User: A phenylalanine flanked by glutamates sits on a loop of a cupredoxin-like domain protein from Rickettsieae. It marks the site for a 64-residue helical minibinder.

Target sequence: MVIKDHKFEPSEIHVHANKRIELIIENLDDSVEEFESRDLKREKIIPAHSTVKIMLPPLKQGSYKFFGEFNEETAQGVIIVE

Starting binder: SDEEEAKRFILRKFKEFKRKTGGKGAKEFVAAITEAMRTARSPAELMRLVAEAYDRVLEEVRRR

Folding the sequences together gives this model.
């Protein structure tokens, strides 16, 4: 997943239920961003031109919303767990 | 770690900034945070630069 023009691309991600997932986020923008989700209980700053990894525990089926605090009007997405 | 504390401080200040301004000046504060993260030589300096930017940008918003 990448951040470009203050948006997460892709903004919809499909993963398998009940498996640990490593989410890799590359920020291609010149400005700081963040991955934040109440559903996933995660908050992670992603510096400009940087890559971070976020470890997710095994998740039940469902939809898990996320956004970037620094550009929350545009930087939004969802993880669909199937 | 000191780096993680600085990052939590930054998020807390940005959330506080948005509460106080309704989002006005957010782009300016994001730019200042981005520059501070690029230039700071320590977590302590990073937090100081962000705190200074917070005060500066908040004052600018309130003058309008």

How do the two meet?

Advisor: Every structure and binding outcome here is a model's prediction, with no assay behind it. That phenylalanine is target F70, which offers a hydrophobic surface, as do target V32, I45 and P47. Target E34, E36, E43, E69 and E72 make the site acidic. The binder's first helix runs past I45, these glutamates and F70, while its second meets target S31 and the hydrophobic residues. Each design is compared with the template, meaning the best design so far.

User: Binder V30, in the second helix, rests against target F70. What does V30→T do?

Advisor: Predicted binding is improved, and this design becomes the template. Threonine still rests on F70. It has nearly the shape of valine, and its hydroxyl may suit a partly exposed spot, though the contacts show no clear cause.

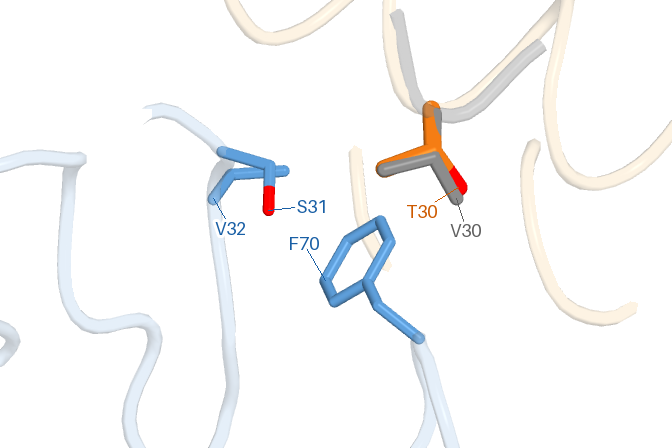
V30→T near target S31, V32 and F70, with the old side chain gray, the new one orange and target residues blue. Throughout, dashed lines are the polar contacts of just the one model drawn; the discussion ignores those that don't recur across predictions.

User: In the binder's first helix, K7 now only grazes target I45. What about K7→H?

Advisor: The design outperforms the template in silico, so H7 is carried forward. Histidine settles against I45, perhaps because a compact ring covers that hydrophobic side chain more steadily than a flexible lysine does.

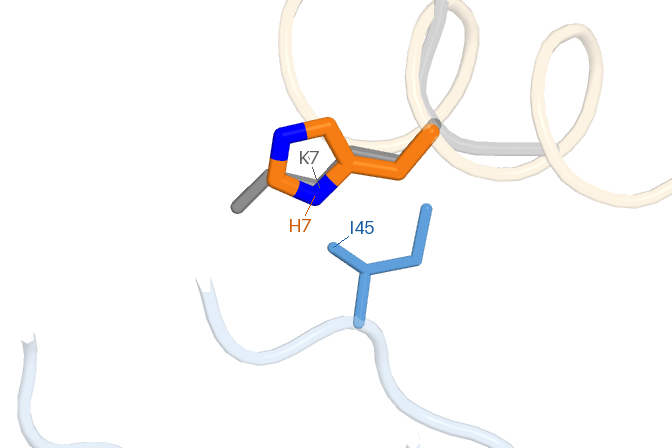
K7→H beside target I45.

User: Binder M37, in the second helix, lies across target V32, I45 and P47. How does M37→F fare?

Advisor: Predicted binding is essentially unchanged, and the template keeps methionine. Phenylalanine covers the same residues, while binder I33 gains contact with target F70. This hydrophobic patch seems to accept a nonpolar ring without rewarding it.

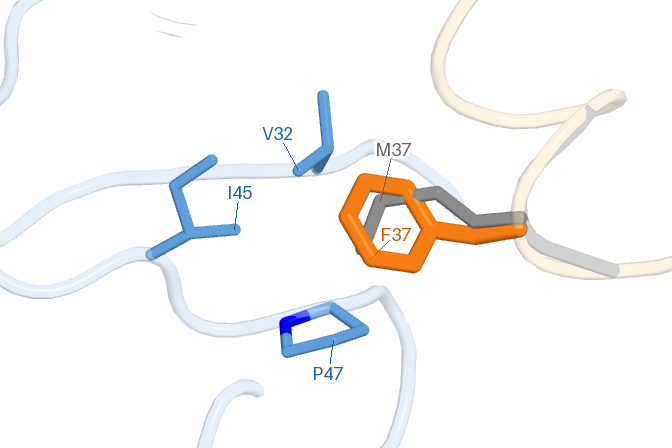
M37→F with target V32, I45 and P47.

User: And F14→L? That first-helix phenylalanine leans on target E69 and F70.

Advisor: By the model, the design is about as likely to bind as the template, so F14 stays. Leucine reaches both partners, and binder I33 again picks up target F70. An aromatic ring appears dispensable here when another sizeable hydrophobic group replaces it.

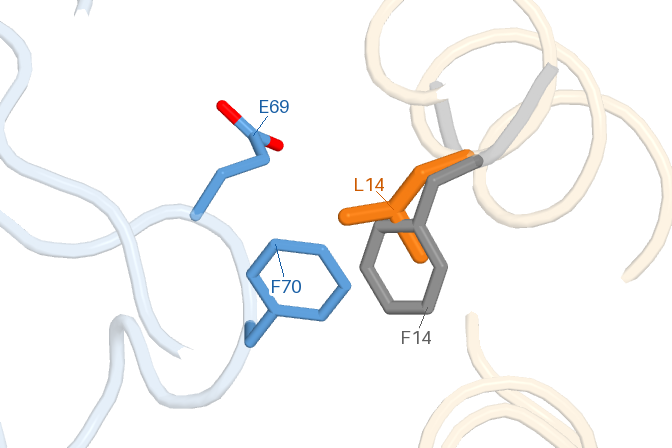
F14→L next to target E69 and F70.

User: Binder L11, in the first helix, touches target E34, E43, I45 and F70, and binder I33, in the second, touches target V32. What happens with L11→H + I33→W?

Advisor: This design is far less likely to bind, by the model, and is set aside. It cannot be placed on the target reliably, so there are no new contacts to interpret. Histidine may be too polar for its position, or tryptophan too bulky, but their effects cannot be separated.

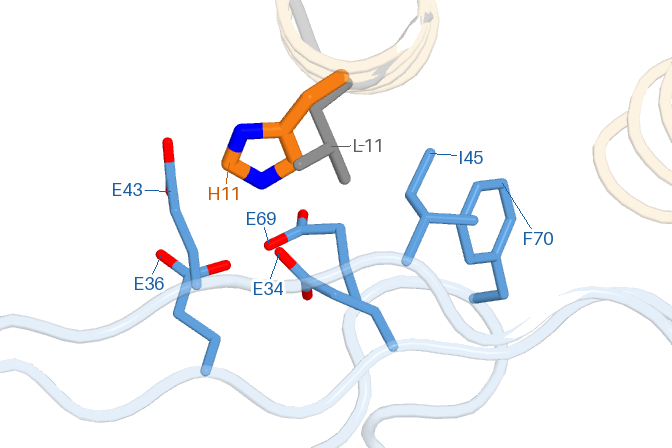
L11→H laid onto the earlier design's pose, with target E34, E36, E43, I45, E69 and F70.

User: Binder F14 contacts target E69 and F70. A turn further on, K18 lies along E69, hydrogen-bonds to its backbone and forms salt bridges with target E69 and E72. What of F14→H + K18→Y?

Advisor: Predicted binding is sharply reduced, and neither substitution is kept. H14 retains both partners and hydrogen-bonds to E69, but Y18 finds no lasting contact. Binder K15 also trades its salt bridge with target E43 for one with E69. Losing a positive charge beside this acidic loop plausibly hurts, although the more polar residue at 14 may contribute.

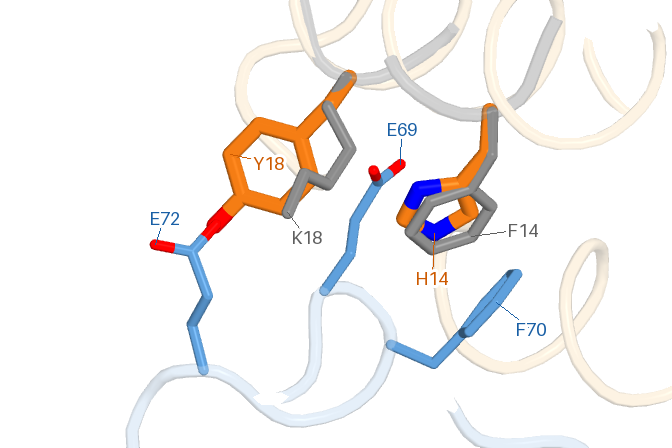
F14→H + K18→Y with target E69, F70 and E72.

User: Take L11→A + F14→Y. The leucine meets target E34, E43, I45 and F70, and the phenylalanine meets E69 and F70.

Advisor: The design roughly matches the template in silico and does not replace it. A11 only brushes E34, E43 and I45, binder I10 loses contact with I45, and Y14 keeps the phenylalanine's partners. Either leucine's bulk is not essential or tyrosine makes up for its loss.

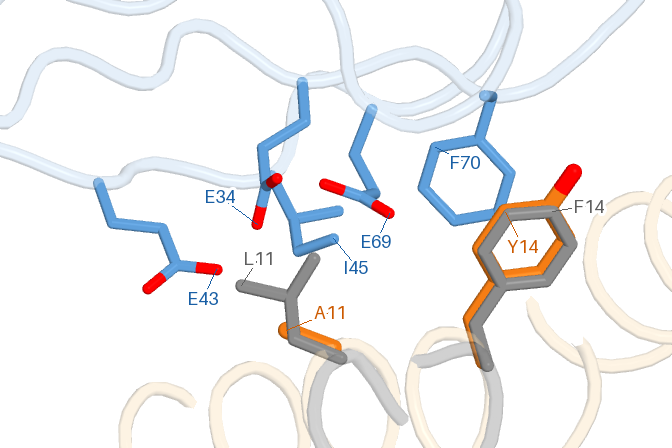
L11→A + F14→Y among target E34, E43, I45, E69 and F70.

User: Binder D55, in the third helix, and R64, at the chain's end, have no stable contact with the target. What comes of D55→R + R64→Q?

Advisor: Together they are predicted to improve binding, and both join the template. Neither new residue engages the target, so contacts do not explain the gain. The net charge becomes a little more positive, which might suit an acidic site, but neither substitution can be credited alone.

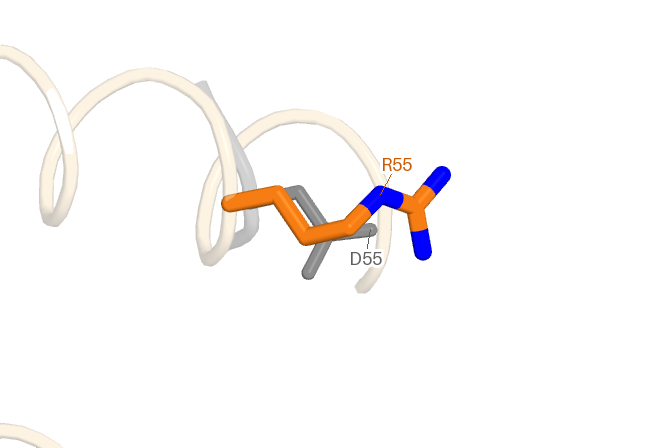
D55→R, with no target residue close enough to draw.

User: Binder K15, in the first helix, forms salt bridges with target E36 and E43 and lies against E69. How does K15→N compare?

Advisor: It underperforms in silico, so lysine stays. Asparagine hydrogen-bonds to E69, but the salt bridges vanish and binder K18 no longer lies along E69. A short, neutral side chain probably cannot replace a long, positive one between these glutamates.

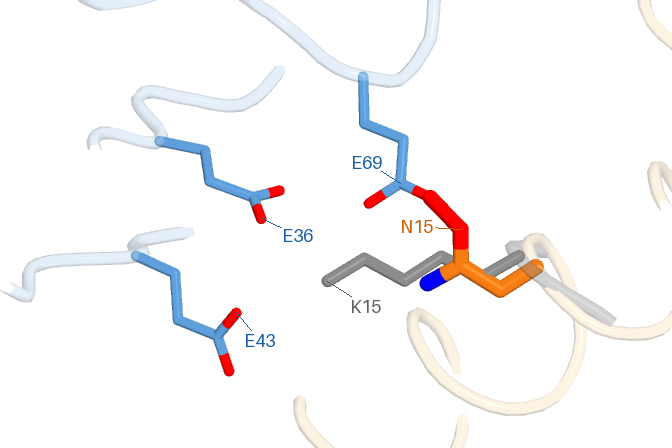
K15→N with target E36, E43 and E69.

User: Back to binder M37, over target V32, I45 and P47. What does M37→Y give?

Advisor: Predicted binding is reduced, and M37 remains. Tyrosine touches the same residues, so the contacts alone give no reason. Since phenylalanine is tolerated, the likely cost is the added hydroxyl, a polar group on a nonpolar patch.

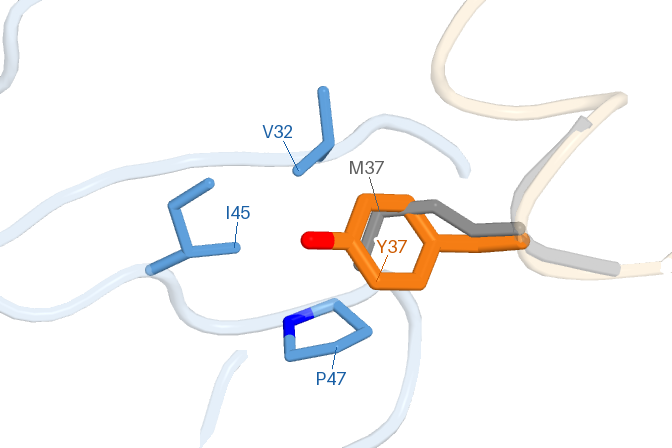
M37→Y beside target V32, I45 and P47.

User: What about F29→M, at a second-helix position with no persistent target contact?

Advisor: It leaves predicted binding about the same and is not adopted. Methionine also stays off the target, though binder I33 gains contact with target F70. One hydrophobic residue may simply stand in for another within the binder.

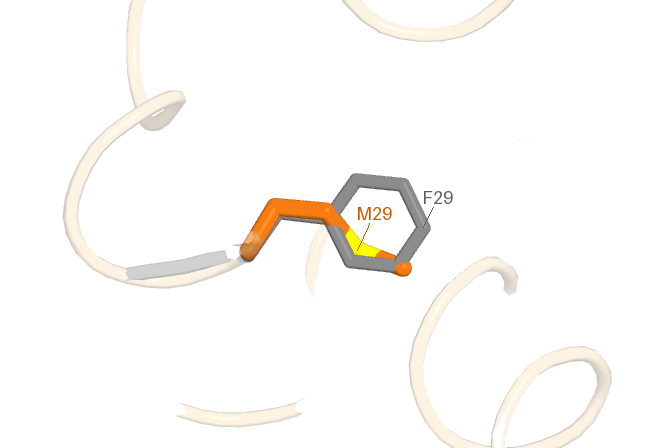
F29→M, with no target residue within drawing range.

User: Binder R12, in the first helix, also lacks a regular partner on the target. And R12→A?

Advisor: The design performs on a par with the template in silico, so R12 stays. Alanine has no partner either. Removing this charge costs little, which cautions against explaining outcomes by net charge alone.

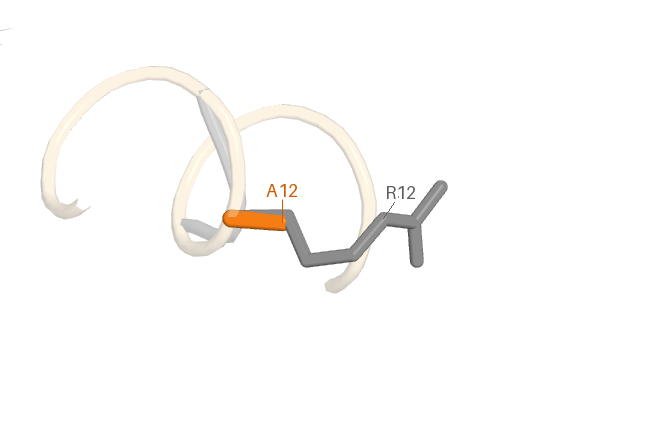
R12→A, with no target residue near enough to show.

User: Binder T34, in the second helix, sits against target S31 and hydrogen-bonds to the backbone of target V32. What follows from T34→E?

Advisor: The substitution is predicted to impair binding severely and is dropped. Glutamate keeps the hydrogen bond and touches S31 and V32, but binder I33 loses V32 and binder M37 loses target I45. The longer side chain may disturb its neighbours' fit, and its negative charge may be unwelcome near target D30.

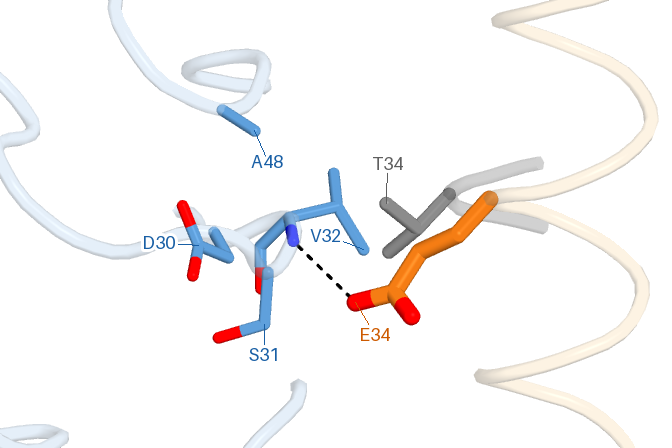
T34→E with target D30, S31, V32 and A48.

User: Binder F14 meets target E69 and F70, and binder T30 also meets F70. How does F14→S + T30→I do?

Advisor: It underperforms by a wide margin in silico, and the template stands. S14 hydrogen-bonds to E69, both new residues touch F70, and binder K15 shifts a salt bridge from target E43 to E69. The H14 design shows the same shift, suggesting that smaller polar residues at 14 unsettle this region. Both designs carry a second substitution, however, so isoleucine may share the blame here.

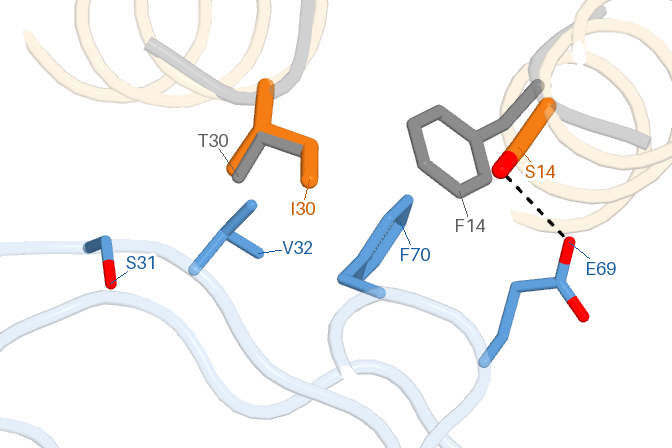
F14→S + T30→I near target S31, V32, E69 and F70.

User: Consider K15→N + I33→A. The lysine pairs with target E36 and E43 and touches E69, and the isoleucine rests on target V32.

Advisor: By the model, this design is much less likely to bind, so it is discarded. N15 hydrogen-bonds to E69 without the salt bridges, A33 scarcely reaches V32, and binder K18 loses its hydrogen bond to the E69 backbone. The drop exceeds that of K15→N alone, implying that isoleucine's bulk matters, at least once the lysine is gone.

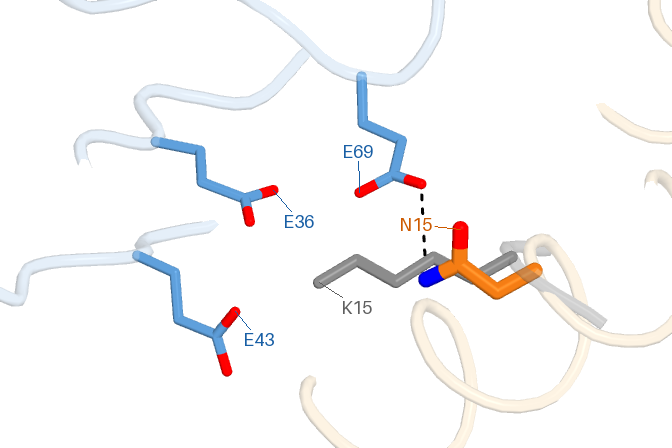
K15→N in the paired design, with target E36, E43 and E69.

User: Binder I10, in the first helix, presses on target I45. What is the result of I10→R?

Advisor: Predicted binding is greatly reduced, and I10 is retained. Arginine still touches I45, while binder H7 gains target K44 and binder I33 gains target F70, so lost contacts are not the explanation. Placing a charge against a hydrophobic side chain may carry a large cost in shedding water.

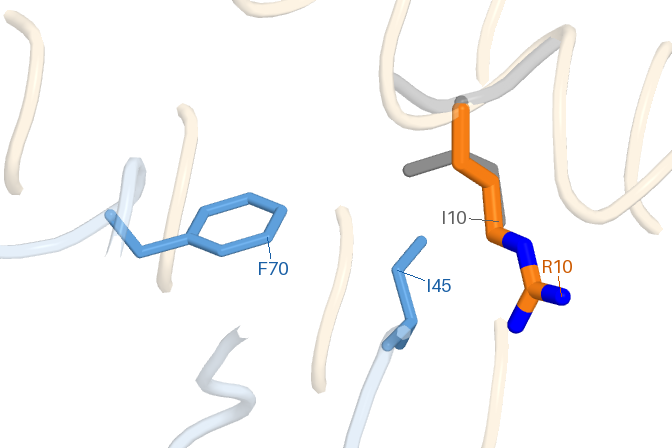
I10→R with target I45 and F70.

User: Binder H7 also rests on target I45. What about H7→W?

Advisor: The design heavily underperforms in silico, leaving histidine in place. Tryptophan spreads over target K44, I45 and P47, so wider contact is no guarantee of a better prediction. Its large ring may strain the way the helix sits, though the contacts do not show this.

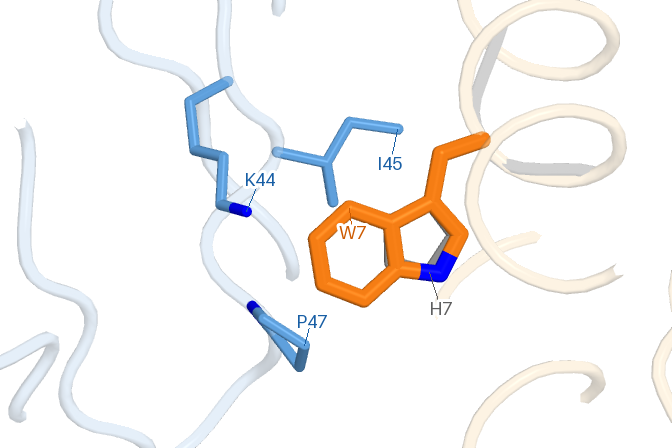
H7→W beside target K44, I45 and P47.

User: And K15→A, at the binder lysine that bridges target E36 and E43 and leans on E69?

Advisor: It is predicted to impair binding, so K15 stays. Alanine makes only glancing contact with E69 and forms no salt bridges. Alanine and asparagine both fall short, which points to the lysine's charge pairing as the useful feature.

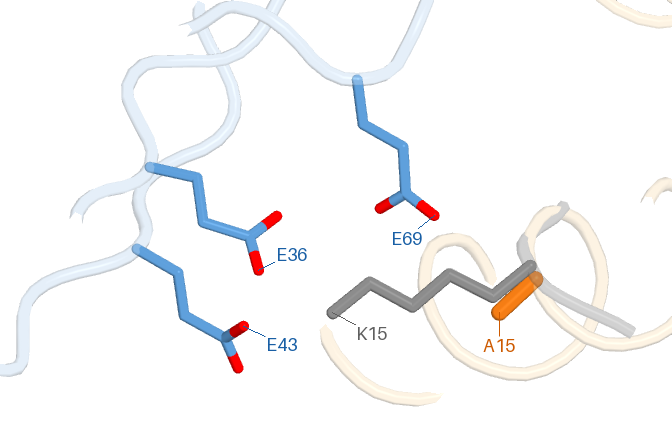
K15→A with target E36, E43 and E69.

User: Which design is best overall, and what does this target want from a binder?

Advisor: The best carries K7→H + V30→T + D55→R + R64→Q. By the model, it is far more likely to bind than the starting binder, and its interface is predicted with confidence.

Final binder: SDEEEAHRFILRKFKEFKRKTGGKGAKEFTAAITEAMRTARSPAELMRLVAEAYRRVLEEVRRQ

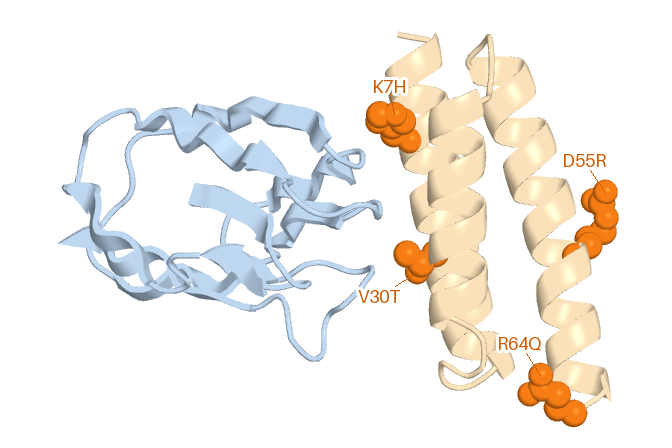
The whole final complex, with the target pale blue, the binder pale orange and side chains that differ from the start as orange spheres.

The predictions favor moderately sized side chains over the hydrophobic surface. Binder H7 and I10 cover target I45, binder I33 covers target V32, and methionine or phenylalanine at binder position 37 spans both and target P47. Against target F70, they favor threonine over valine at binder position 30 and a sizeable, mostly nonpolar residue at 14. Binder L11 touches a broad area, yet alanine is tolerated there alongside Y14.

For the acidic surface, they favor long, positive side chains: binder K15 for target E36 and E43, and probably binder K18 for target E69 and E72. Binder T34 supplies a compact, neutral hydrogen-bonding partner for the backbone of target V32. Binder R55 and Q64 help as a pair, without direct contact.

In the binder, the predictions disfavor tryptophan at 7, arginine at 10, short neutral residues at 15, glutamate at 34 and tyrosine at 37. Histidine at 11, histidine or serine at 14, tyrosine at 18, isoleucine at 30, and alanine or tryptophan at 33 also look risky, though the evidence for these comes only from paired substitutions.